User: The target is a DUF7793 domain-containing protein from Flavobacteriaceae.

Target sequence: MNGIGHTKHAKFWIKNEILHCTYNEIKLLDLATAQSIVRDRLQFQQEVSYPVFCDIRNVMSWEKAARDYLAKNGSVLAKAVAIYDDRHIAEVMSKFYLNKNKPLVPSKLFNNYYEAIEFLNQFL

Starting minibinder: QTLLEYLFEARRFFNFENLQTDEDEEDAEEIYLDLAEVFAPDTIEAQIEEVEEALEALEEEDSREARAERAALRRRLRQLRRQ

Predicted complex (target, then binder):
């Protein structure tokens, strides 16, 4: 897959065998939006699993149903997940859901891009 | 940024303005407690001051969000005062 996949709610691209996902500006991420982002990611991946880098810095608010959906379904076709955000509130959300939902793949929050990529490189 | 500012940021970020059930209120309380524990200035005295100021600011609001926040802050205050 070459180039950037632009969708309504996110941008996707593959660099050095890592799937990058950057969420677009979203005032309230509801359940339908979460489902759309996962569907679009899986379509972009064309049935290939990757370590996933997920930049959520542009999301301002998360509906509970969307948070629950992503915690349960967000790691499909992911070898590992690095969540990227430098806001303290996003750190609280990520730790809360990682502790409650025990993801099936290695998953971790980062506030530094290169540390996130270093983590994901372990799972190529 | 003050503790009260973090609590209002959490209302927006978690979309807590529409809490409908006691279970949702309990979940929000746990998140607010986690936030208060992460927001920890260097001294116990400063941590207590931030919690007391936030409780005072929330005193008169009659909402599920404010109830969850006050419940979390009172638990945090008890933790701090035992030290």
């Amino acid at each position: 897959m070459n180039g950037i996949g632009h969708t309504k709610h996110a941008k996707f691209w593959i660099k050095n065998e890592i799937l990058h996902c950057t969420y677009n500006e979203i005032k309230l991420l509801d359940l339908a939006t979460a489902q759309s982002i996962v569907r679009d990611r899986l379509q972009f991946q064309q049935e290939v699993s990757y370590p996933v880098f997920c930049d959520i810095r542009n999301v301002m608010s998360w509906e509970k149903a969307a948070r629950d959906y992503l915690a349960k379904n967000g790691s499909v076709l992911a070898k590992a997940v690095a969540i990227y955000d430098d806001r303290h509130i996003a750190e609280v959300m990520s730790k809360f859901y990682l502790n409650k939902n025990k993801p099936l793949v290695p998953s971790k929050l980062f506030n530094n891009y290169y540390e996130a990529i270093e983590f994901l490189n372990q799972f190529l | 940024q003050t503790l009260l500012e973090y609590l209002f940021e959490a209302r927006r970020f978690f979309n807590f303005e529409n809490l409908q059930t006691d279970e949702d209120e309990e979940d929000a309380e746990e998140i607010y407690l986690d936030l208060a524990e992460v927001f920890a200035p260097d001294t116990i005295e400063a941590q207590i001051e931030e919690v007391e100021e936030a409780l005072e600011a929330l005193e008169e609001e009659d909402s599920r969000e404010a109830r969850a926040e006050r419940a979390a802050l009172r638990r945090r205050l008890r933790q701090l005062r035992r030290q």

All structures and binding outcomes here are computed predictions, not observations.

The first round is F13A. Binder F13, in helix 1, rests against target W62, I89, A90 and M93 and shares a backbone hydrogen bond with W62. Does F13A give better predicted affinity than the starting design, our baseline?

Expert: No, poorer predicted affinity. Alanine keeps the hydrogen bond but packs only against target M93, and binder F14 loses target I89. A methyl group probably leaves much of the ring's space empty.

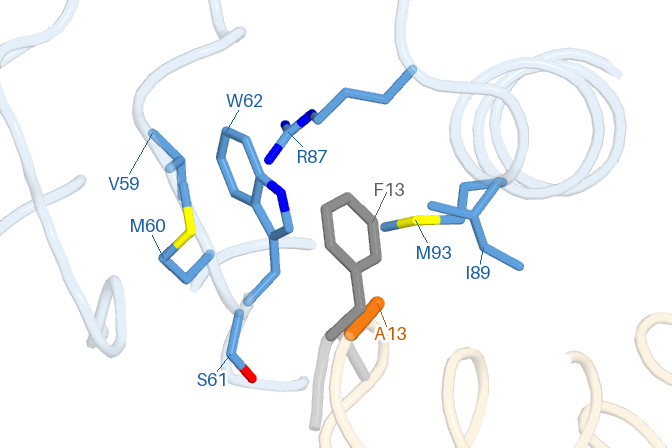
F13A, with the old side chain gray, the new one orange, and target residues including W62, I89 and M93 blue. The close-ups each come from a single predicted structure, whose polar contacts are dashed; some don't hold up in repeat predictions, and the text doesn't count them.

User: Can F13P, replacing the same ring, be regarded as beneficial for engaging the target?

Expert: No, it is predicted to be highly detrimental, and no reliable bound arrangement emerges. Proline lacks both the ring and a backbone NH, so it may disrupt packing, hydrogen bonding and the helix together.

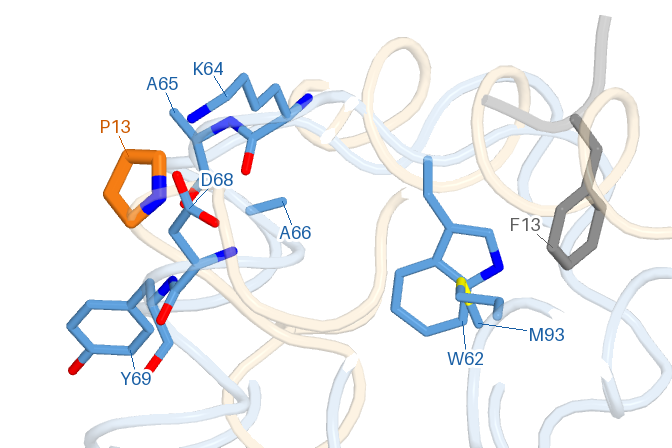
F13P laid onto the earlier design's pose, near target W62, K64 and M93.

User: Binder A10, in helix 1, only grazes target I89. Does A10Y improve binding?

Expert: No, it makes predicted binding worse. Tyrosine reaches target I89 and V92, but binder F13 loses target A90 and binder L35 loses target I89. The added bulk may unsettle its neighbours.

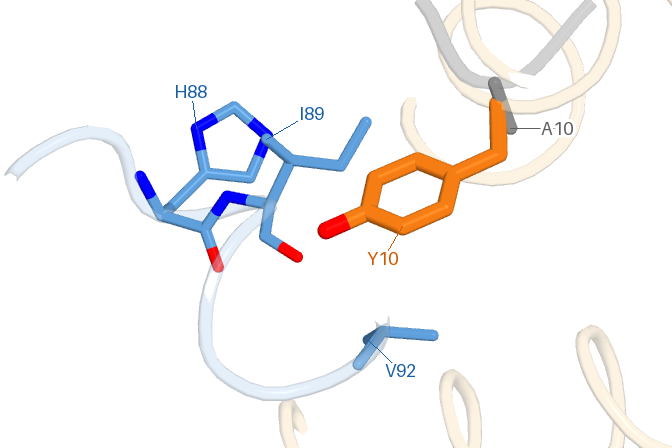
A10Y beside target H88, I89 and V92.

User: Back to binder F13 and its hydrophobic contacts around target W62 and M93. True or false: relative to the baseline, F13I would favor binding.

Expert: False; it is expected to disfavor binding. The backbone still bonds to target W62 and adds target S61, while binder R12 bonds to the backbone of target M60. Yet the ring's packing disappears, and binder F14 loses target I89. Hydrophobicity alone seems insufficient without phenylalanine's shape and reach.

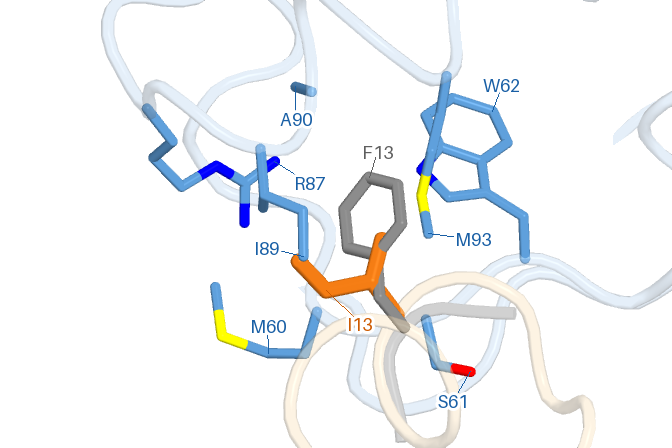
F13I among target S61, W62, I89 and M93.

User: Binder F14, also in helix 1, lies against target R67, I89 and M93, with a backbone hydrogen bond to R67. Predict the consequence of F14H for engagement.

Expert: Probably weaker engagement, and the prediction cannot place the binder with confidence. The smaller, more polar histidine likely suits this mostly hydrophobic patch poorly.

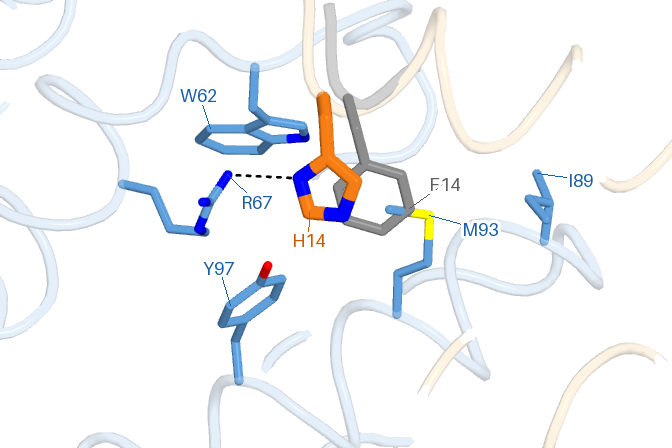
F14H with target R67, I89 and M93.

User: Binder F16, in a loop, just brushes target R67. What does F16L do to binding?

Expert: It greatly strengthens predicted binding and becomes the baseline. Leucine also only brushes R67, but binder F14 gains target V92, and binder D27 meets target K64 and forms a salt bridge with target R67. Binder L35 loses target I89. The smaller loop residue may let the nearby helices settle better.

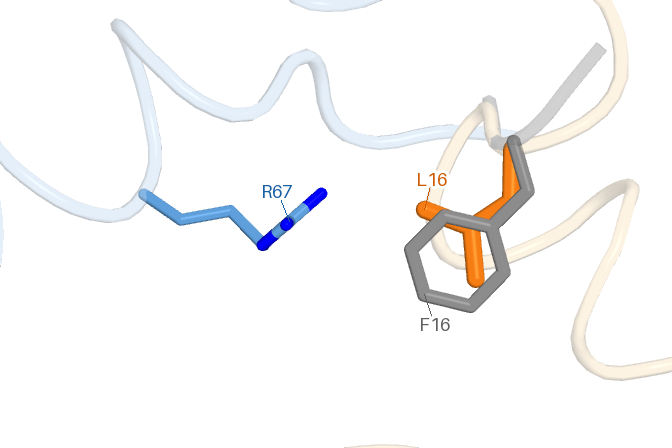
F16L next to target R67.

User: Binder F14 now contacts target R67, V92 and M93. Does F14R give better affinity than the baseline has?

Expert: No, far poorer predicted affinity, with no dependable pose. Arginine would bring a positive charge into a hydrophobic patch beside target R67, probably a costly combination.

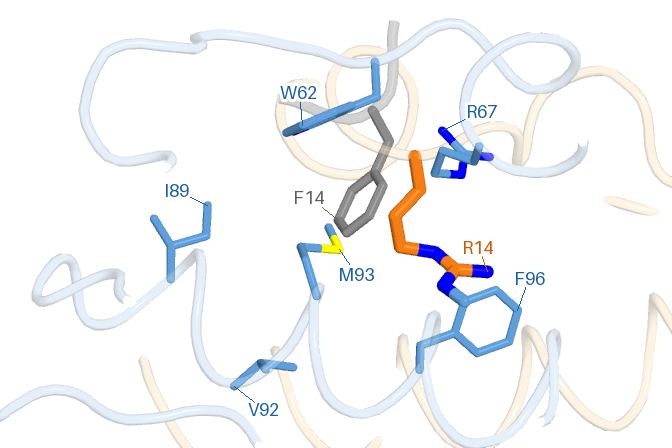
F14R among target R67, V92 and M93.

User: Binder E65, in helix 4, has no lasting target contact. Can E65V be regarded as beneficial?

Expert: Yes, it is predicted to be beneficial, and it joins F16L in the baseline. Valine makes no lasting contact either, although binder F39 gains target I89. The contacts offer no direct explanation.

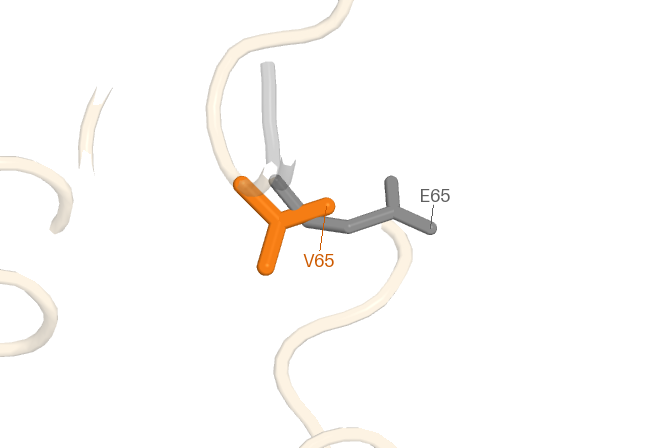
E65V, with no target residue close enough to draw.

User: Binder D34, in helix 2, sits against target K95. Does D34I improve binding?

Expert: Yes, predicted binding improves, so D34I is carried forward too. Isoleucine touches target V92, K95 and F96, while binder F14 gains target I89 and binder D27 gains target F96. Covering this hydrophobic surface apparently outweighs the losses: binder E9 leaves target I89, and binder E37 gives up its packing and salt bridge with target K95.

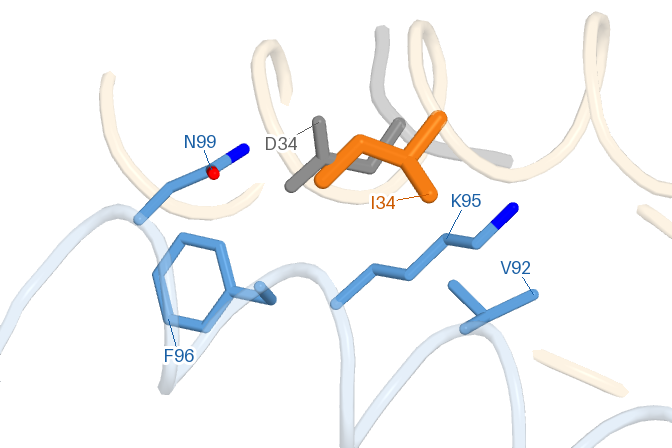
D34I facing target V92, K95 and F96.

User: Binder I34 thus spans target V92, K95 and F96. True or false: I34M would favor binding.

Expert: False; it is predicted to disfavor binding. Methionine keeps target V92 and K95 but misses F96. Despite some new packing elsewhere, binder D27 also loses target F96, and binder D24 loses its salt bridge to target K64. A flexible chain may fit less snugly than a compact, branched one.

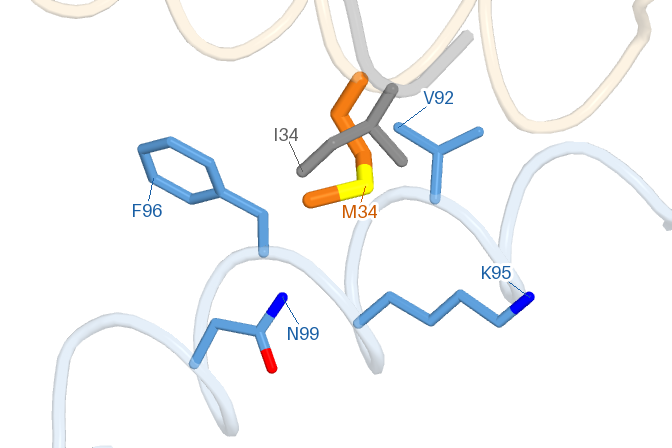
I34M beside target V92, K95 and F96.

User: Binder E49, in helix 3, makes no consistent target contact. What consequence do you predict for E49A?

Expert: Probably no change in engagement, so the baseline stays. Alanine also remains off the interface, which likely explains the indifference.

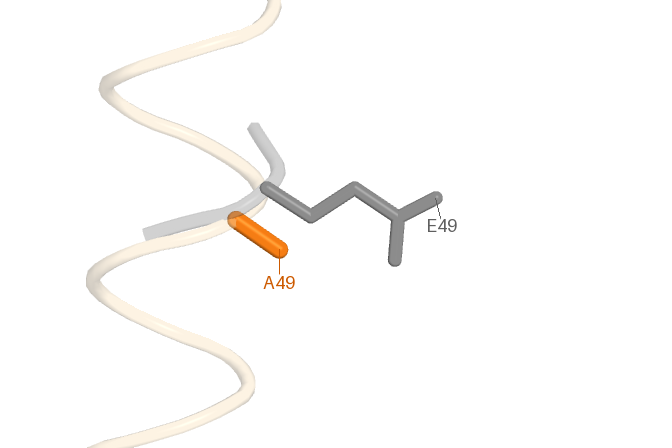
E49A, with no target residue within drawing range.

User: Binder F39, in helix 2, leans on target H88 and I89. What does F39T do to binding?

Expert: Nothing notable; modelled binding holds steady, and the change is not kept. Threonine loses both contacts and binder D27 stops packing against target K64, while binder Y6 picks up target H88. That may compensate, or the ring may contribute little.

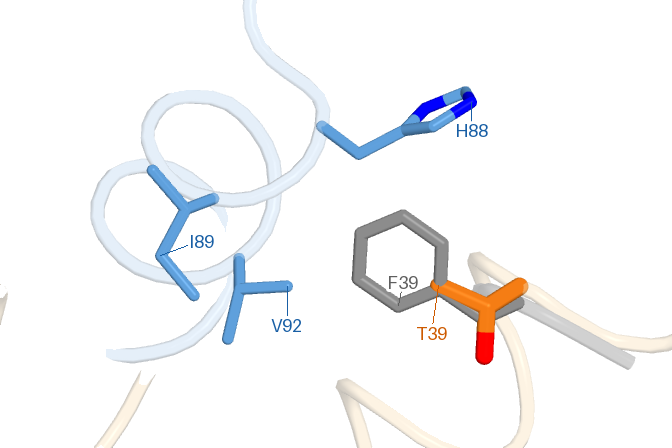
F39T near target H88, I89 and V92.

User: Returning to binder I34, against target V92, K95 and F96, does I34L give better affinity than the baseline?

Expert: No, poorer computed affinity. Leucine retains target K95 and F96 but loses V92. The two side chains are isomers, so where the chain branches probably matters.

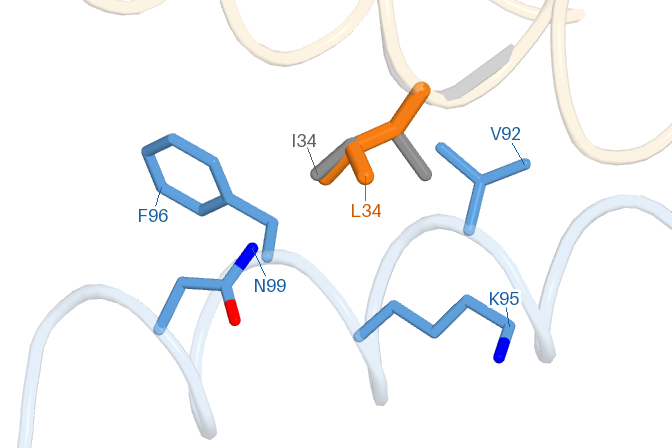
I34L with target V92, K95 and F96.

User: Can I34K, on that same patch, be regarded as beneficial?

Expert: No, it is predicted to be detrimental. Lysine touches only target F96. Binder D24 loses its salt bridge to target K64 and binder D27 loses target F96, though helix 1 gains contacts with target H88 and I89. A flexible, positive side chain likely fits poorly between hydrophobic residues and target K95.

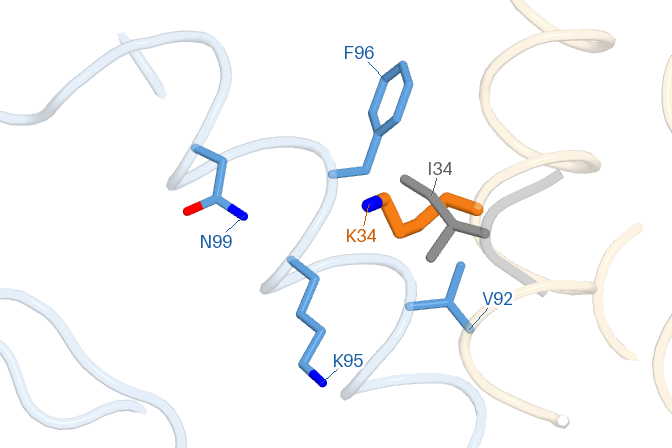
I34K alongside target V92, K95 and F96.

User: Binder L7, in helix 1, has no persistent target contact. Does L7I improve binding?

Expert: No, it is roughly neutral in the prediction, and the baseline stands. Isoleucine stays off the target too, while binder F39 adds target V92. So conservative a change probably disturbs little.

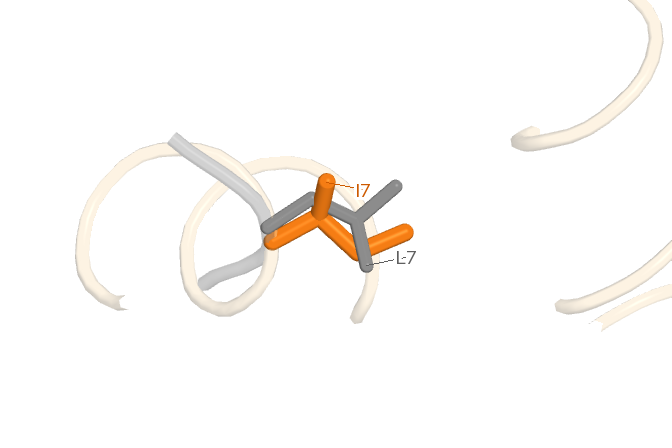
L7I, with no target residue near enough to show.

User: Binder I31, in helix 2, presses against target F96. True or false: I31A would favor binding.

Expert: False; it is predicted to disfavor binding strongly. Alanine still touches target F96, but binder F14 loses target I89 and binder I34 loses target V92, which binder E9 and F39 respectively pick up. Isoleucine's bulk may brace the central hydrophobic cluster.

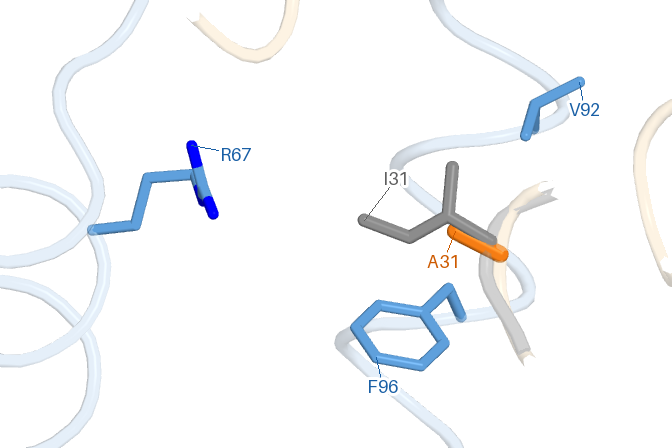
I31A near target R67, V92 and F96.

User: Binder E9, in helix 1, scarcely reaches target I89. Predict the consequence of E9F.

Expert: Probably no change in engagement, so it is not adopted. Phenylalanine does pack against target I89, but may add little where binder F13, F14 and F39 already make contact.

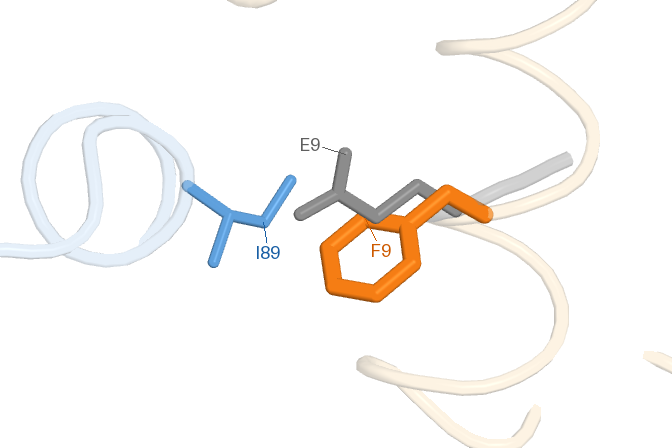
E9F beside target I89.

User: Which design ranks best overall, and what does this target want from a binder?

Expert: The best is F16L+D34I+E65V, predicted to bind far better than the start, with a confidently modelled interface.

Its sequence: QTLLEYLFEARRFFNLENLQTDEDEEDAEEIYLILAEVFAPDTIEAQIEEVEEALEALEEEDSRVARAERAALRRRLRQLRRQ

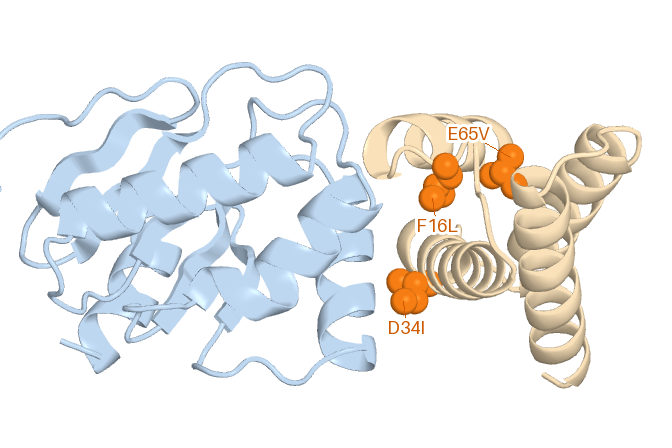
The whole final complex, target pale blue and binder pale orange, with the side chains of F16L+D34I+E65V as orange spheres.

The predictions favor a closely fitted hydrophobic cluster over target W62, I89, V92, M93 and F96. Phenylalanine does best among the residues tried at binder positions 13 and 14, and the backbones of binder R12, F13 and F14 hydrogen-bond to target S61, W62 and R67. In helix 2, isoleucine is favored at 31 and 34; at 34 it is the only residue tried that reaches target V92, K95 and F96 together.

Around this cluster, binder D24 and D27 form salt bridges with target K64, and D27 also with target K100, though no round tests either directly. Leucine at binder position 16 and valine at 65 are favored as well, apparently indirectly.

The predictions disfavor losing the ring at binder position 13, especially to proline, along with polar or charged residues at 14 and 34, alanine at 31 and tyrosine at 10. The changes tried at 7, 9, 39 and 49 make little difference, so an extra contact does not by itself mean better predicted binding.